Biochemist: What surface does this minibinder cover on its target, bacterial DNA helicase IV?

The target sequence is: MKTLVKVLACDLDTTYRFNSRIGEVANRFIQQNPGQLKKPLNSLTNGDKKAVTLLDESHLDALLDKLSGYAKPEERILILARYHHMRPASLEKAATRWPKLQIDFMTIHASKGQQADYVIIVGLQEGSDGFPAAARESIMEEALLPPVEDFPDAEERRLMYVALTRARHRVWALFNKENPSPFVEILKNLDVPVARKP

The 79-residue starting binder is: MKKTLKELVAIFEELAERAKDKPELQQLVNDAEAYGHDAEFYKKNKKVANYSKAQRKFMLEQAKTKMAGFLQELEEKLS

Predicted starting complex, target first:
Amino acid sequence: MKTLVKVLACDLDTTYRFNSRIGEVANRFIQQNPGQLKKPLNSLTNGDKKAVTLLDESHLDALLDKLSGYAKPEERILILARYHHMRPASLEKAATRWPKLQIDFMTIHASKGQQADYVIIVGLQEGSDGFPAAARESIMEEALLPPVEDFPDAEERRLMYVALTRARHRVWALFNKENPSPFVEILKNLDVPVARKP
Amino acid sequence: MKKTLKELVAIFEELAERAKDKPELQQLVNDAEAYGHDAEFYKKNKKVANYSKAQRKFMLEQAKTKMAGFLQELEEKLS
């Protein structure tokens, strides 16, 4: 247990600068702590709570539309998925539709060591291609951590930690509301708000 | 010569270990790893939404080809 947390902390570049709310959510997520924050969140600063936001996946294009007016030209938007085939189809025309945005797509594995100003996590659903993945056995060794045989979803929880911590400013976790990932409920229990629109 | 996924994973593990202290090579390691996980998914999962059996087999071989390409580049840079 402590070795797992220590190795994940060593994966983070200590020169990374990101919103403290993102760090708090990511750390609590990987620890599987069901705890609430012991002190009141700053209720006068709704922006801090929105640093990590749950959003239905149908709103991806609307979110990118909003970011076209919100993100600075030099700011990087990184869209992350568990697998390459989860790449949103709308990104094929992204250069035409969102010409002012710097949008990159990567799998979460490929994103290790990367940083972006904004992260959009897609594919938070159940199923064989969901996140967390349904398969318990893997022949691929995780470069970050040794396999943890006694903890189901441990590898997938580490991947979520990686995804959350790539963002400097904000993370949107996009889920399928008809078939939501179990990770959605965990994030809700960590006081991550669910937005109805971007 | 087409390698099996198991053979590609063995090569990946060796090359990743040799590259572990070389920050400039880590993106190649991560890219190979990512396609390795894709290939594993397609090999283990016979049902993928909107993919036929032939499409899944094609995606498996494509992922293996991508993985092998990154491993070849990684090996060249380690030489």

Structural biologist: It covers a patch of loops and helices, where histidines and other polar residues lie beside a hydrophobic stretch around the target's I139 and M140. The second of the binder's three helices supplies most of the contacts. All the structures and binding effects we discuss come from computation, not measurement.

Biochemist: In the first round, is the effect of E13G on affinity positive, negative, or null?

Structural biologist: Positive, by prediction. In the binder's first helix, E13 only grazes target I139, and glycine only grazes target A143, so the contacts don't explain the gain. This variant becomes the incumbent, the best design so far, on which the next substitution is made and judged.

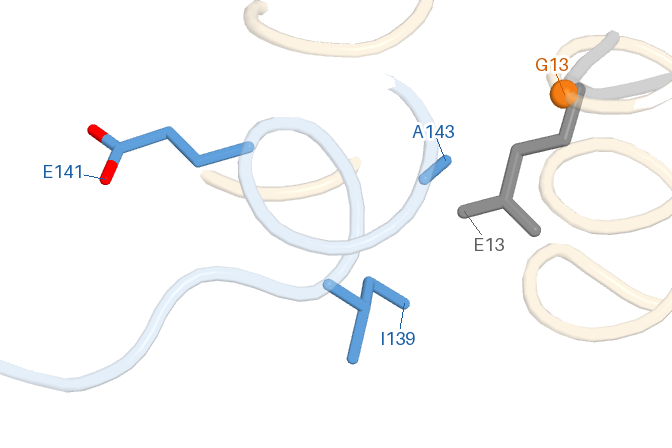
E13G near target I139, E141 and A143, with the old side chain gray, the new one orange and target residues blue. Throughout, dashed lines are the polar contacts of just the one model drawn; some don't hold up in repeat predictions, and the text doesn't count them.

Biochemist: Should I prioritize Y35L when choosing which binders to make?

Structural biologist: No, predicted binding falls sharply. On the second helix, leucine still rests against target H84, as tyrosine does, but binder E33 loses contact with target M140. A flat aromatic ring may suit that histidine better than a branched side chain. Y35 stays.

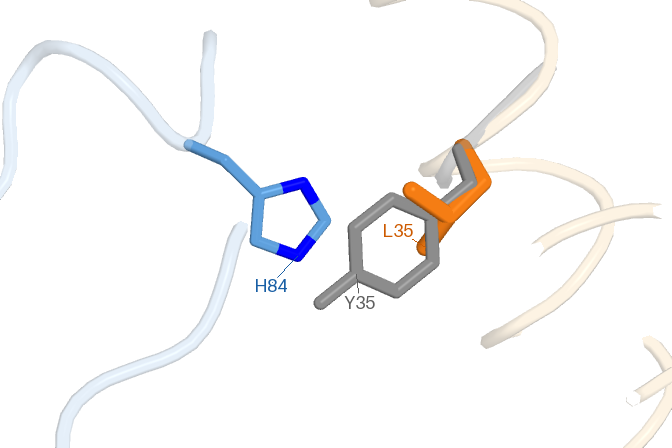
Y35L beside target H84.

Biochemist: If Y42I were adopted, would it be worth keeping?

Structural biologist: No, modelled binding declines. Y42, on the second helix, lies against target H85 and hydrogen-bonds to it. Isoleucine, shorter and lacking a hydroxyl, finds no lasting contact. Binder M59 now meets H85, but apparently cannot compensate.

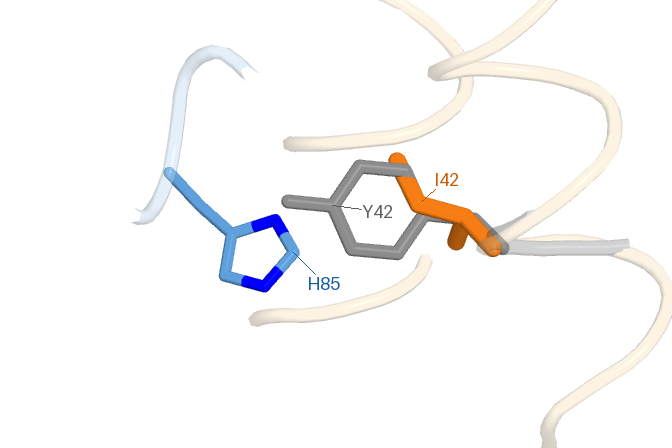
Y42I beside target H85.

Biochemist: What outcome would you anticipate from Y51F?

Structural biologist: An improvement in predicted binding. Tyrosine at this binder loop position only brushes target H85, whereas phenylalanine settles against it. Dropping the hydroxyl may let the ring approach without burying an unpaired polar group. Y51F joins E13G in the incumbent.

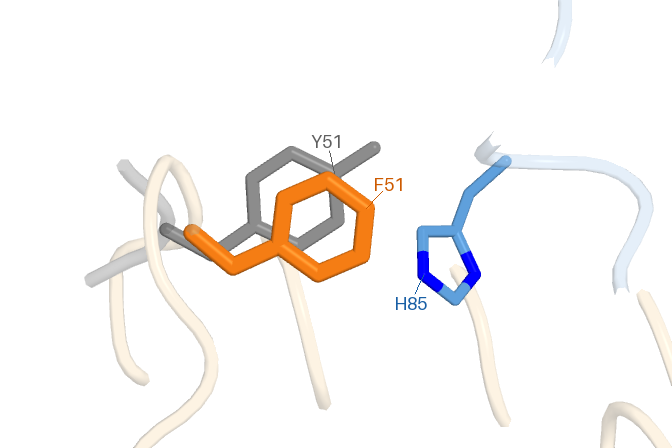
Y51F beside target H85.

Biochemist: Suppose N30S were introduced. What would happen to binding?

Structural biologist: It is predicted to weaken greatly. N30, on the second helix, fits against target A110 and K112 and hydrogen-bonds to the K112 backbone. Serine keeps only the A110 contact. Although polar, it is probably too short to reach that backbone, so N30 stays.

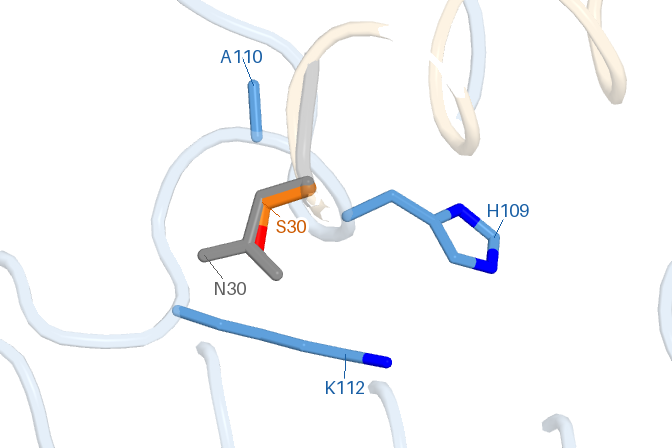
N30S with target H109, A110 and K112.

Biochemist: Is the effect of Y35K positive, negative, or null?

Structural biologist: Strongly negative, as computed. In the current incumbent, Y35 both touches and hydrogen-bonds to target H84. The lysine variant cannot be placed reliably on the target, so its contacts are unknown. Leucine and lysine both give up the ring and hydroxyl, which suggests that one or both matter.

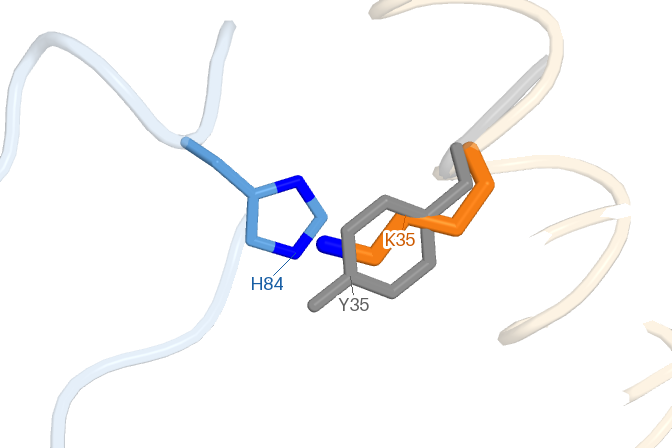
Y35K laid onto the incumbent's pose, beside target H84.

Biochemist: Does Q27M deserve priority?

Structural biologist: No, expected binding drops steeply. From the second helix, Q27 hydrogen-bonds to target Q114 and the backbone of target A110. Methionine is similar in length but lacks the amide that makes those bonds. That is a plausible cause, though the variant has no trustworthy pose to inspect.

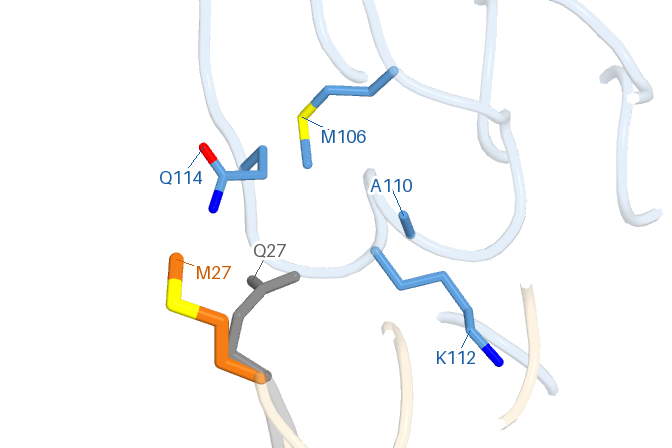
Q27M laid onto the incumbent's pose, with target M106, A110, K112 and Q114.

Biochemist: Would K44N be worth keeping for binding purposes?

Structural biologist: Not especially; predicted binding barely changes. K44, at the end of the second helix, hydrogen-bonds to the backbone of target E137, while asparagine makes no persistent contact. A bond from a flexible lysine may be worth little when water can replace it. The incumbent stands.

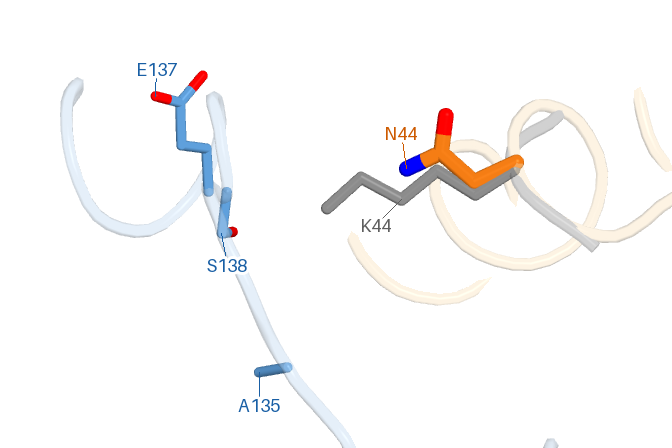
K44N with target A135, E137 and S138.

Biochemist: What would you anticipate from a round with F12Y?

Structural biologist: Essentially no change in computed binding. Either ring, projecting from the first helix, nestles against target M140, A143 and L144. The shared aromatic surface seems to do the work, with the hydroxyl merely tolerated. The incumbent keeps F12.

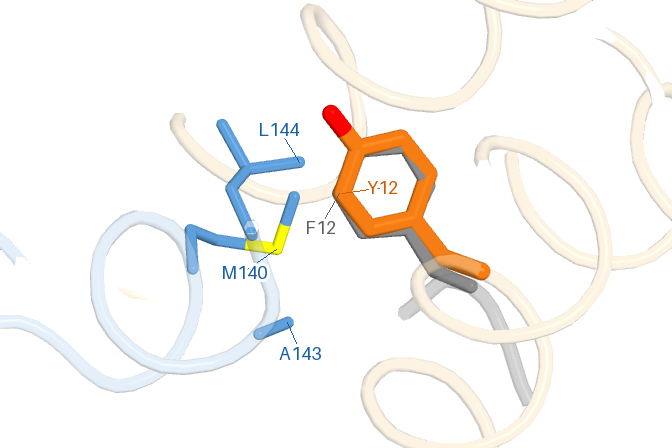
F12Y with target M140, A143 and L144.

Biochemist: Suppose the binder carried E40R. How would binding respond?

Structural biologist: It is expected to weaken. E40, on the second helix, sits against target S138 and hydrogen-bonds to it and to the backbone of target I139. Arginine instead forms a salt bridge with target E142. Meanwhile binder L5, V9 and F12 lose contact with target I139, M140 and L144, respectively. The new charge pair apparently doesn't repay those losses, and E40 stays.

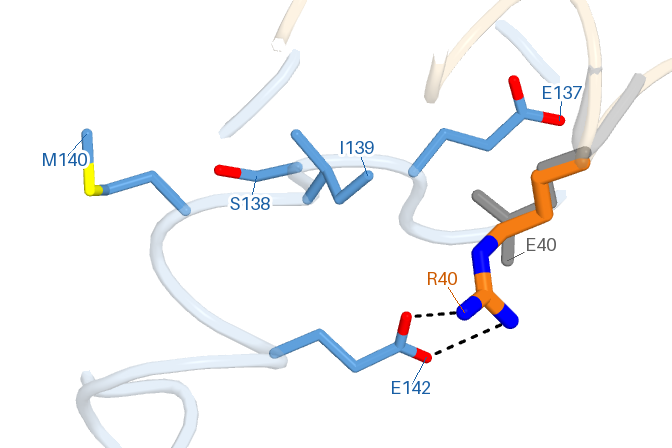
E40R with target E137, S138, I139, M140 and E142.

Biochemist: Is E33K positive, negative, or null for affinity?

Structural biologist: Negative, by a wide predicted margin. E33, on the second helix, forms a salt bridge with target K112 and leans on target H109 and M140. Lysine pairs with target E141 and E156 instead, but comes close to the positive charge of target R82.

The binder also shifts. Its E17 reaches target L145, and its Q27 and N30 engage target H109, but Q27 loses its original hydrogen bonds and binder F12 leaves target A143. Reversing this charge seems to disturb how the whole interface sits, so it isn't carried forward.

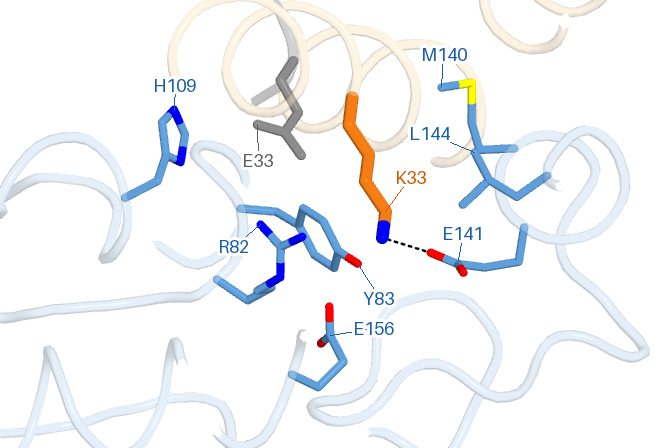
E33K with target R82, H109, M140, E141 and E156.

Biochemist: Should I put A16V high on my list?

Structural biologist: There's no particular reason to; modelled binding is about the same. In the first helix, alanine hardly reaches target L144, and the larger valine makes fuller contact. However, binder F12 loses target A143, so the changes may cancel. A16 remains.

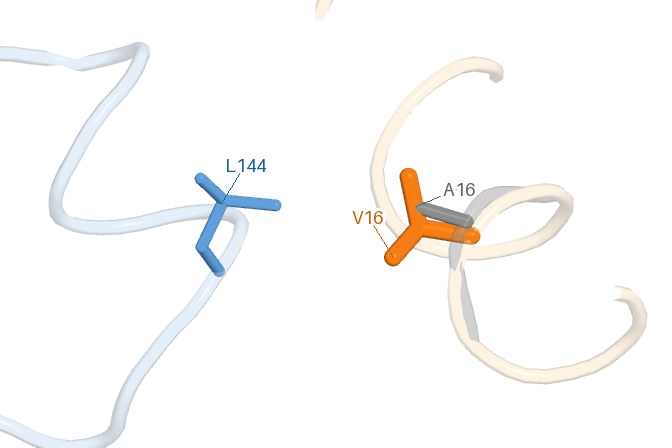
A16V beside target L144.

Biochemist: If D38H were adopted, would it earn its place?

Structural biologist: No, predicted binding declines severely. D38, on the second helix, presses against target H84 and hydrogen-bonds to both its backbone and side chain. A bulkier, mostly neutral histidine probably cannot reproduce that carboxylate's geometry, though the variant's placement is too uncertain to tell.

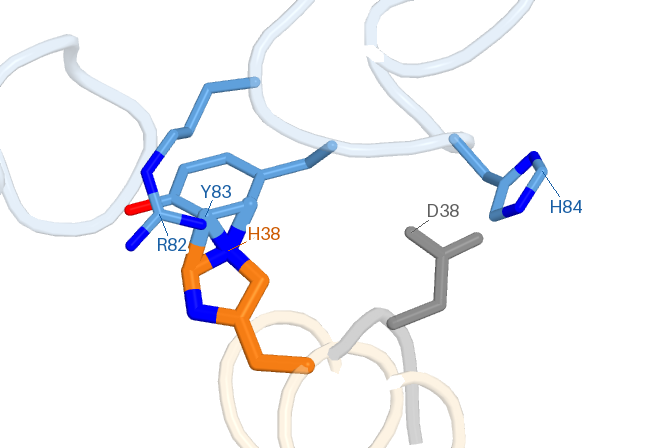
D38H with target R82, Y83 and H84.

Biochemist: What outcome would you expect from G36N?

Structural biologist: A large decline in computed binding. G36, on the second helix, only skims target M140, and the asparagine variant yields no dependable bound arrangement. Glycine may leave room for a close approach that a polar side chain would obstruct. The incumbent is unchanged.

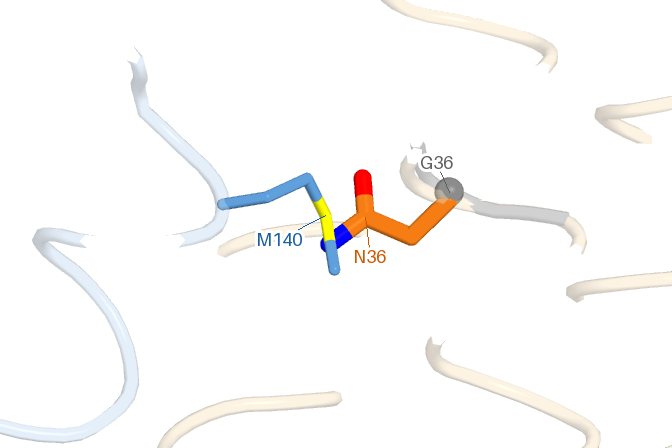
G36N laid onto the incumbent's pose, beside target M140.

Biochemist: Suppose F41H were introduced. What would happen?

Structural biologist: Binding is predicted to improve. F41, on the second helix, lies against target Y83, H85, S128 and D129, all capable of hydrogen bonding. Histidine keeps a ring against Y83 and adds hydrogen bonds to Y83 and D129, which likely suits these polar surroundings better. Elsewhere, binder E33 gains a hydrogen bond to target H109, the backbone of binder K47 bonds to target S128, and binder V48 meets H85. F41H enters the incumbent.

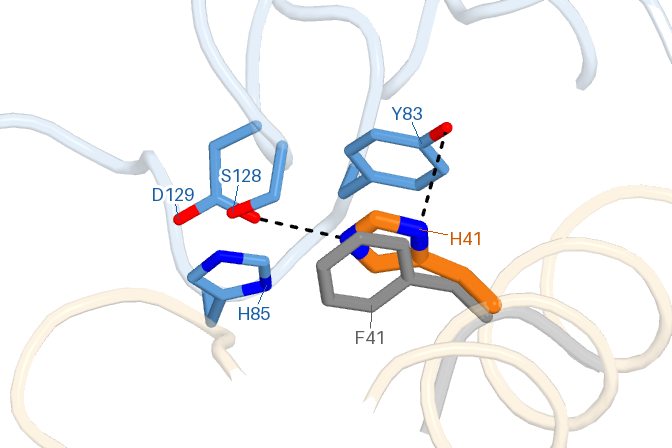
F41H with target Y83, H85, S128 and D129.

Biochemist: Which design ranks best overall?

Structural biologist: The one carrying E13G, Y51F and F41H. Its predicted binding is far better than the starting design's, and its interface is modelled with confidence.

Its sequence is: MKKTLKELVAIFGELAERAKDKPELQQLVNDAEAYGHDAEHYKKNKKVANFSKAQRKFMLEQAKTKMAGFLQELEEKLS

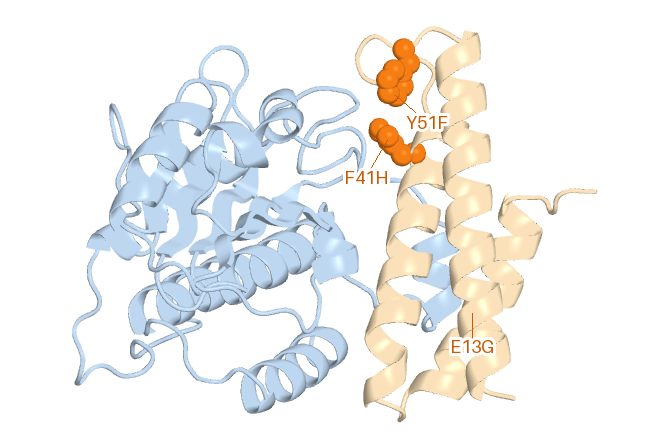
The whole final complex, with the target pale blue, the binder pale orange, and E13G, F41H and Y51F as orange spheres.

Biochemist: So what does this target want from a binder?

Structural biologist: The predictions favor a second helix with closely matched polar side chains. That means amides at Q27 and N30 to reach the target's backbone, and carboxylates at E33, D38 and E40 for target K112, H84 and S138, respectively. They favor tyrosines at binder positions 35 and 42 against target H84 and H85, a hydrogen-bonding histidine at 41, and phenylalanine over tyrosine at 51.

On the first helix, hydrophobic L5, V9 and F12 cover the target's patch from I139 to L144, although L5 and V9 are not varied here. Glycine is preferred to glutamate at binder position 13, for unclear reasons, while F12Y, A16V and K44N make little predicted difference.

The predictions argue against reversing the charge of binder E33 or E40, even for new salt bridges, and against replacing its Y35 or Y42 with nonaromatic residues. They also disfavor giving up the amides at 27 and 30 or the carboxylate at 38, and they suggest leaving position 36 as glycine.